# Side-chain replacements in a minibinder against an HxlR-type protein

The target is an HTH hxlR-type domain-containing protein from *Methanobrevibacter*.

Target sequence: METEDICPVGDTLDLFNRKWIFCILSNIFYGAKHFKEFKELNLDISNHVLSQTLKYMVENGLISKVQDGNKTIYDLTEKGFKANKIIFELACYSLDELKYSSLEDSEKIEIKESYKKTLKLTE

Starting binder: MNLNEMSPEEKAIFRASLRPAQDDAIRDLRAKGAEVDPSHSGDLGGQMIVQFRAVKAVRKAMQ

All structures here are predictions, and every change in binding is computed from them rather than measured.

## p.Arg19Glu

Arg19, in the binder's first helix, rests on target Leu43 and forms a salt bridge with Asp44. With glutamate there, computed binding goes down relative to the starting design, which remains the parent. The candidate has no reliable predicted placement, plausibly because an attraction to Asp44 becomes a repulsion.

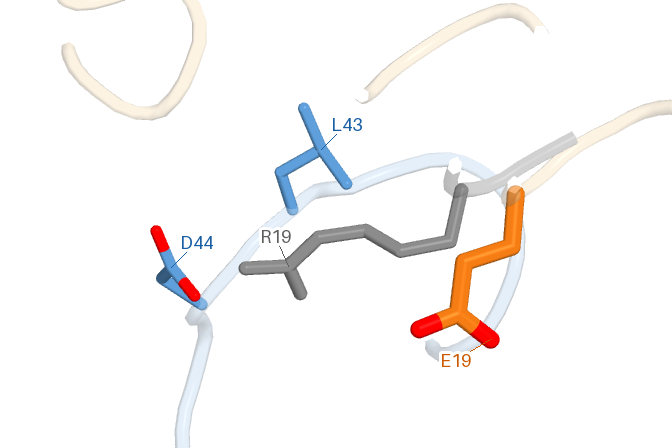
The p.Arg19Glu site, with the old side chain gray, the new one orange, and target Leu43 and Asp44 blue. Here and below, any dashes link polar atoms that lie close in one sampled model; the text goes by what most predictions agree on, which may be fewer bonds.

## p.Leu44Tyr

Leu44, in the binder's second helix, lies against target Phe22 and Leu90. The modelled interface deteriorates with tyrosine, and the binder's position becomes uncertain. This nonpolar patch may lack room for a larger ring with a polar tip.

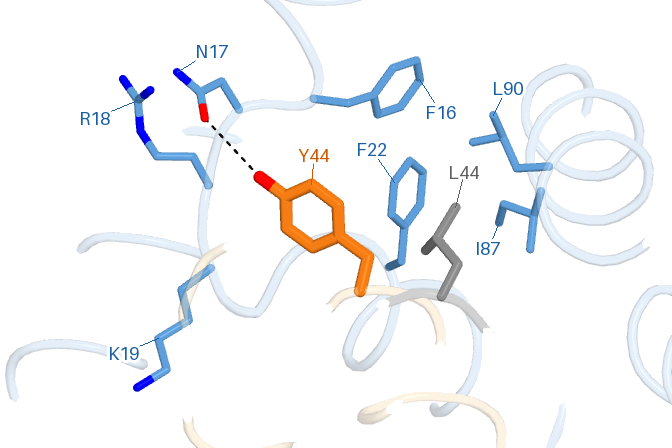
p.Leu44Tyr among target residues including Phe22, Ile87 and Leu90.

## p.Leu18Phe + p.Ile49Leu

The binder's first-helix Leu18 touches target Leu41, while its second-helix Ile49 meets target Leu95, Tyr100 and Leu103. Replacing both sends computed binding down.

Phe18 keeps its partner, but Leu49 now meets target Tyr100 and Ile111, and binder Leu29 and Asp43 stop packing against Tyr100. Looser packing around that tyrosine may be the cost, though neither replacement can be blamed alone.

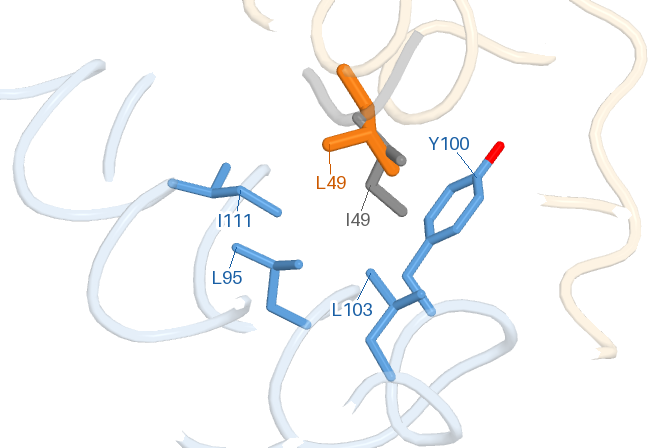
p.Ile49Leu with target Leu95, Tyr100, Leu103 and Ile111.

## p.Leu44Asp + p.Met48Glu

This candidate puts two acids into the binder's second helix, where Leu44 contacts target Phe22 and Leu90, and Met48 contacts target Ala91, Leu95, Ile111 and Tyr115. The modelled interface deteriorates sharply, leaving no trustworthy arrangement. A likely reason is that burying charges in a hydrophobic surface strips away their water without supplying partners.

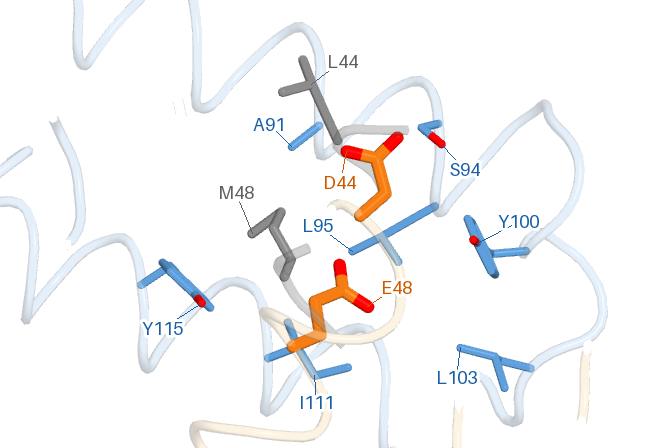
p.Leu44Asp + p.Met48Glu laid onto the parent's pose, near target Ala91, Leu95, Ile111 and Tyr115.

## p.His40Glu

His40, in the loop between the binder's helices, only grazes target Lys19. Computed binding goes down with glutamate, and the complex cannot be modelled with confidence. An acid near lysine might seem favorable, so the old contact does not explain the result.

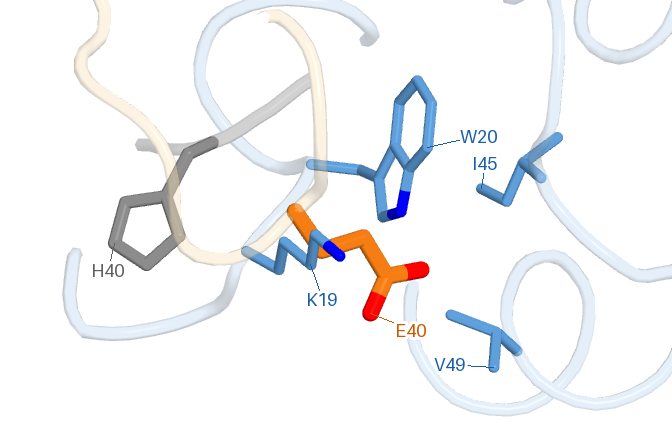
p.His40Glu overlaid on the parent's pose, with target Lys19 and Trp20.

## p.Gln47Asn + p.Phe52Asn

In the binder's second helix, Gln47 touches target Cys23, and Phe52 covers target Glu110, Ile111 and Ser114. When both become asparagine, the modelled interface deteriorates and no dependable pose emerges. Shorter side chains may fail to reach their partners, but the two effects are not separated.

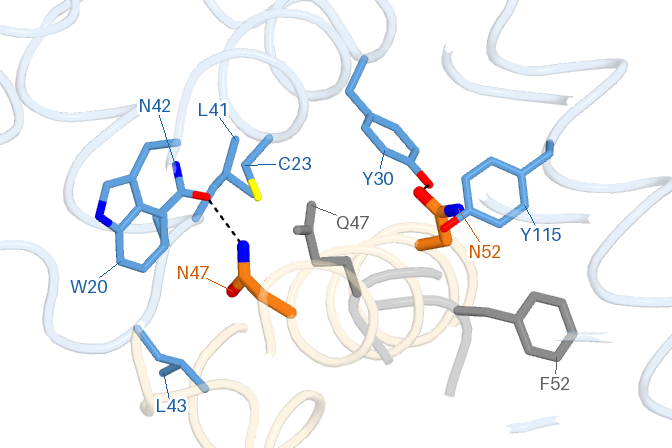
p.Gln47Asn + p.Phe52Asn with target residues including Cys23, Leu41 and Asn42.

## p.Gln51Met

Gln51, in the same binder helix, brushes target Asn27, Tyr30, Leu41 and Tyr115. Methionine leaves computed binding about level, so the parent stays. It settles against target Tyr30, apparently adding too little to matter.

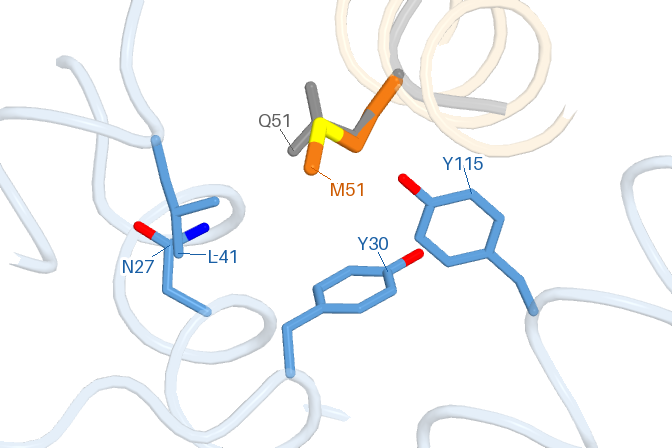
p.Gln51Met beside target Asn27, Tyr30, Leu41 and Tyr115.

## p.Glu35Asp

Binder loop residue Glu35 hydrogen-bonds through its backbone to target Lys99. With aspartate, one carbon shorter, the modelled interface improves greatly, and this candidate becomes the parent.

Asp35 itself hardly reaches Lys99. Elsewhere, binder Leu44 gains target Cys23, binder Gln51 hydrogen-bonds to target Tyr115, and binder Asp28 comes near the like-charged target Glu107. The shorter residue may reshape the loop and reseat the helices, since its own contacts cannot account for the gain.

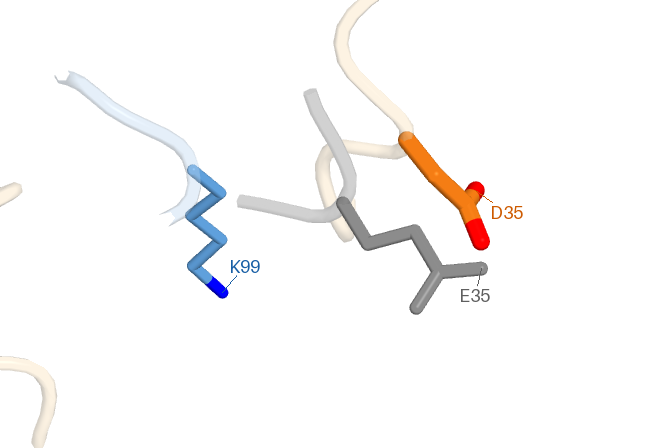
p.Glu35Asp next to target Lys99.

## p.Gly45Ala

Gly45, early in the binder's second helix, makes faint contact with target Ser94 and Tyr100. Adding a methyl group brings computed binding down.

Ala45 meets target Ser94, Leu95 and Tyr100, but binder Asn2 and Phe14 lose target Tyr30, and binder Leu3 loses target Ala32. In this parent, filling one space may tilt the binder away from another patch.

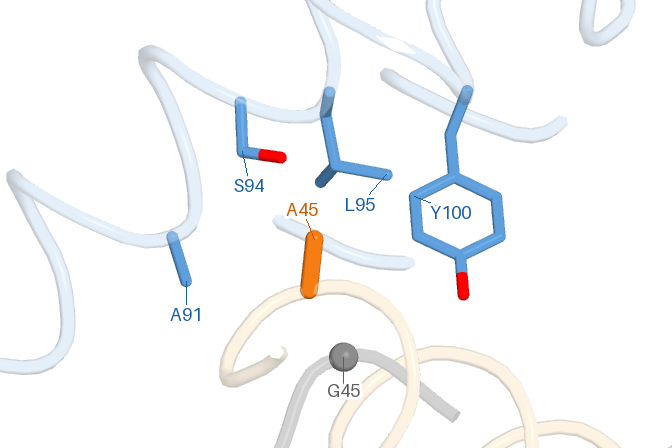
p.Gly45Ala with target Ala91, Ser94, Leu95 and Tyr100.

## p.Gly46Phe

The neighboring binder residue, Gly46, scarcely reaches target Tyr100. Computed binding goes up with phenylalanine, which joins Asp35 in the parent.

The new ring lies against Tyr100. Binder Asp35 also gains a backbone hydrogen bond to target Lys99, and binder Val36 meets both Lys99 and Tyr100. Covering more of the tyrosine's aromatic surface probably helps.

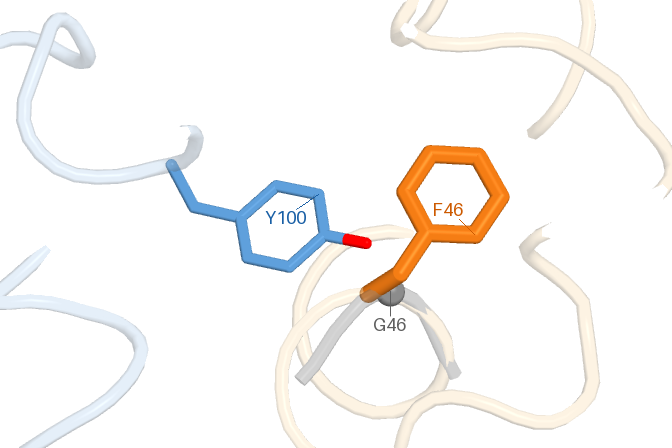
p.Gly46Phe alongside target Tyr100.

## p.Phe52His

In this parent, binder Phe52 contacts target Glu107, Glu110 and Ile111. Histidine makes little difference to the modelled interface and is not kept. It retains those partners and hydrogen-bonds to Glu110, while binder Arg15 and Lys56 gain salt bridges to target Glu40 and Glu110, respectively. Polar gains may offset reduced hydrophobic burial.

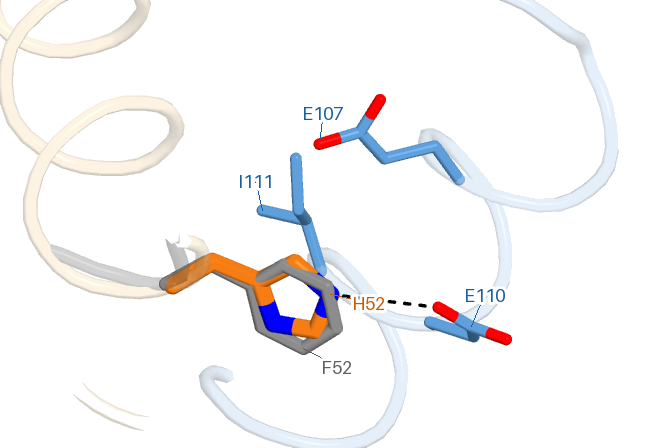
p.Phe52His facing target Glu107, Glu110 and Ile111.

## p.Ile49Val

Binder Ile49 now nestles among target Leu95, Tyr100, Leu103 and Ile111. Computed binding holds steady with valine, and the parent is unchanged. Val49 keeps only Leu103 and Ile111, suggesting that a smaller side chain with the same branching near the backbone is enough.

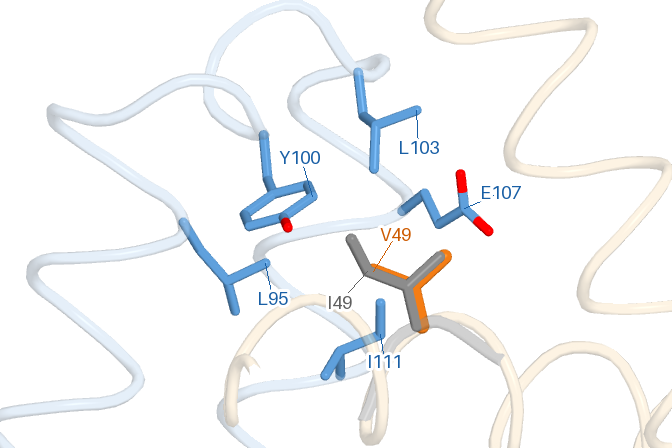
p.Ile49Val amid target Leu95, Tyr100, Leu103 and Ile111.

## p.Ala34Glu

Ala34, in the binder's connecting loop, touches target Lys99. The modelled interface fares about the same with glutamate, so alanine stays. Glu34 adds packing and a hydrogen bond with target Ser102, while binder His40 loses target Lys99. The new bond may simply replace one with water.

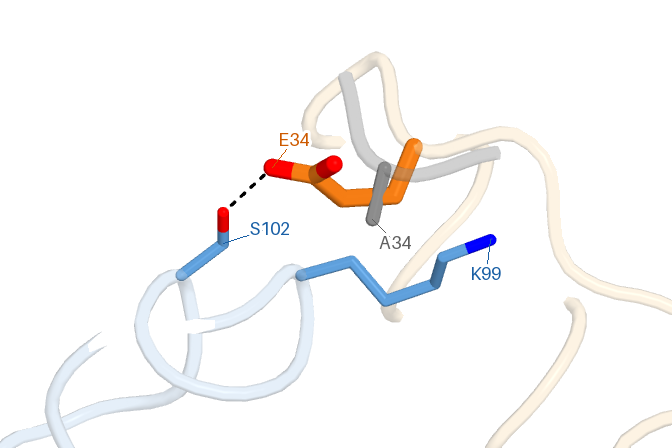
p.Ala34Glu near target Lys99 and Ser102.

## p.Lys32Gln

Lys32, late in the binder's first helix, leans on target Ser102. Computed binding is essentially unchanged by glutamine, which is not carried forward. Gln32 makes the same contact, so the positive charge seems dispensable.

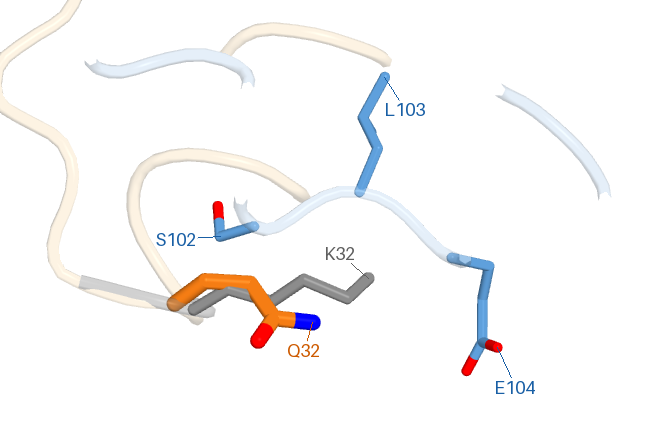
p.Lys32Gln with target Ser102, Leu103 and Glu104.

## p.Leu3Val

Leu3, in the binder's N-terminal loop, shares a backbone hydrogen bond with target Tyr30 and lies across Tyr30, Gly31 and Ala32. With valine, computed binding goes down steeply.

Val3 keeps only the Tyr30 packing. Binder Met1, Asn2 and Phe14 lose their contacts with that tyrosine, although binder Asn4 gains one. The shorter, beta-branched side chain probably shifts the whole segment out of register.

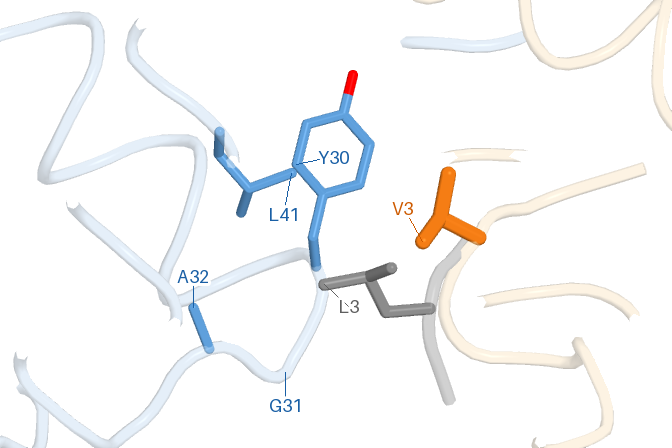
p.Leu3Val beside target Tyr30, Gly31, Ala32 and Leu41.

## p.Phe52Ser

This replacement removes the binder ring that contacts target Glu107, Glu110 and Ile111. The modelled interface neither improves nor deteriorates appreciably, and the parent stands. Ser52 touches only Ile111, while binder Lys56 gains a salt bridge to target Glu110. The ring appears optional here, despite its broad contact.

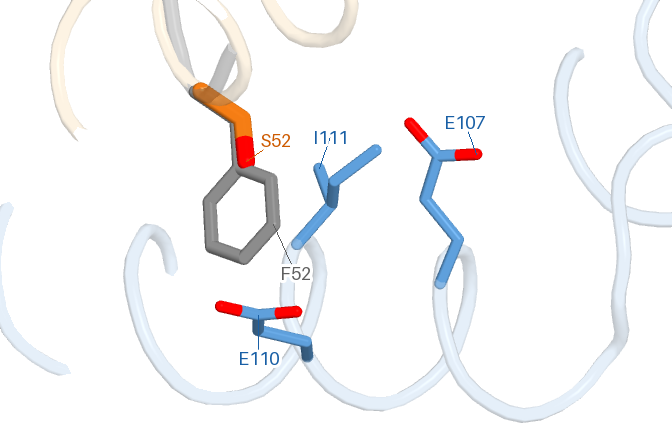
p.Phe52Ser with target Glu107, Glu110 and Ile111.

## p.Pro38Lys + p.Gly45Ala

Binder loop residue Pro38 skims target Asp44, and binder Gly45 now lightly touches target Ser94 and Leu95. With both replaced, the modelled interface improves, and both are carried forward.

Lys38 still only skims Asp44, Ala45 rests on target Leu95 and Tyr100, and binder His40 loses a hydrogen bond to target Lys99. Unlike in the earlier alanine candidate, the contacts around target Tyr30 survive. Removing proline may let the loop accommodate the methyl group, but Phe46 is also present now, so the cause remains open.

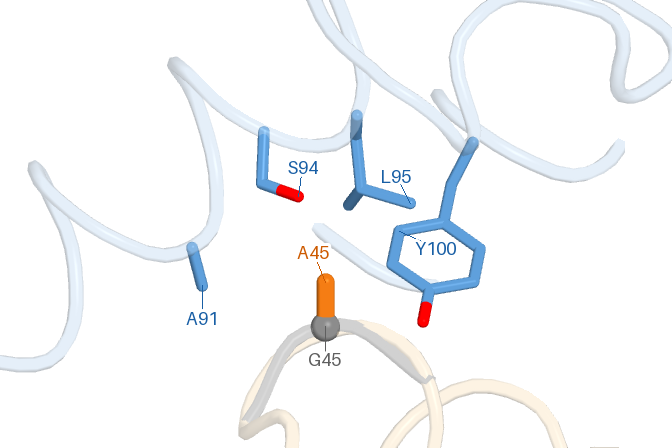
p.Gly45Ala in the paired candidate, with target Ala91, Ser94, Leu95 and Tyr100.

## p.Glu35Asp + p.Pro38Lys + p.Gly45Ala + p.Gly46Phe

The best design overall carries these four replacements, and its computed binding is far above that of the start.

Final binder: MNLNEMSPEEKAIFRASLRPAQDDAIRDLRAKGADVDKSHSGDLAFQMIVQFRAVKAVRKAMQ

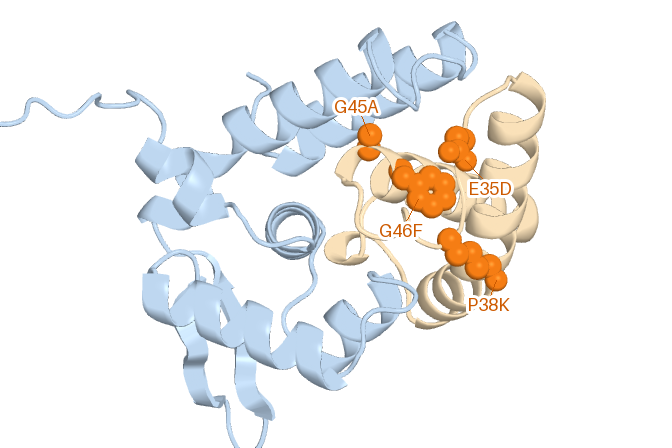
The final complex, with the target pale blue, the binder pale orange and the side chains that differ from the start as orange spheres.

## What this target wants from a binder

The predictions favor a hydrophobic face on the binder's second helix, with Leu44 against target Phe22 and Cys23, Met48 against target Ala91 and Tyr115, and isoleucine or valine at 49. They also favor an aromatic ring at binder position 46 against target Tyr100, Leu3 along target Tyr30 to Ala32, and positively charged Arg19 opposite target Asp44.

In the binder's connecting loop, aspartate is strongly preferred to glutamate at 35. Ala45 is favored only in the company of Lys38 and Phe46. Binder positions 32, 34, 51 and 52 tolerate the single replacements tried, without predicted benefit.

The predictions argue against valine at binder position 3, glutamate at 19 or 40, tyrosine at 44, and acids at 44 and 48 together. They also disfavor pairing Phe18 with Leu49, or Asn47 with Asn52. They tend to favor added packing when the contacts around both target Tyr30 and Tyr100 are preserved.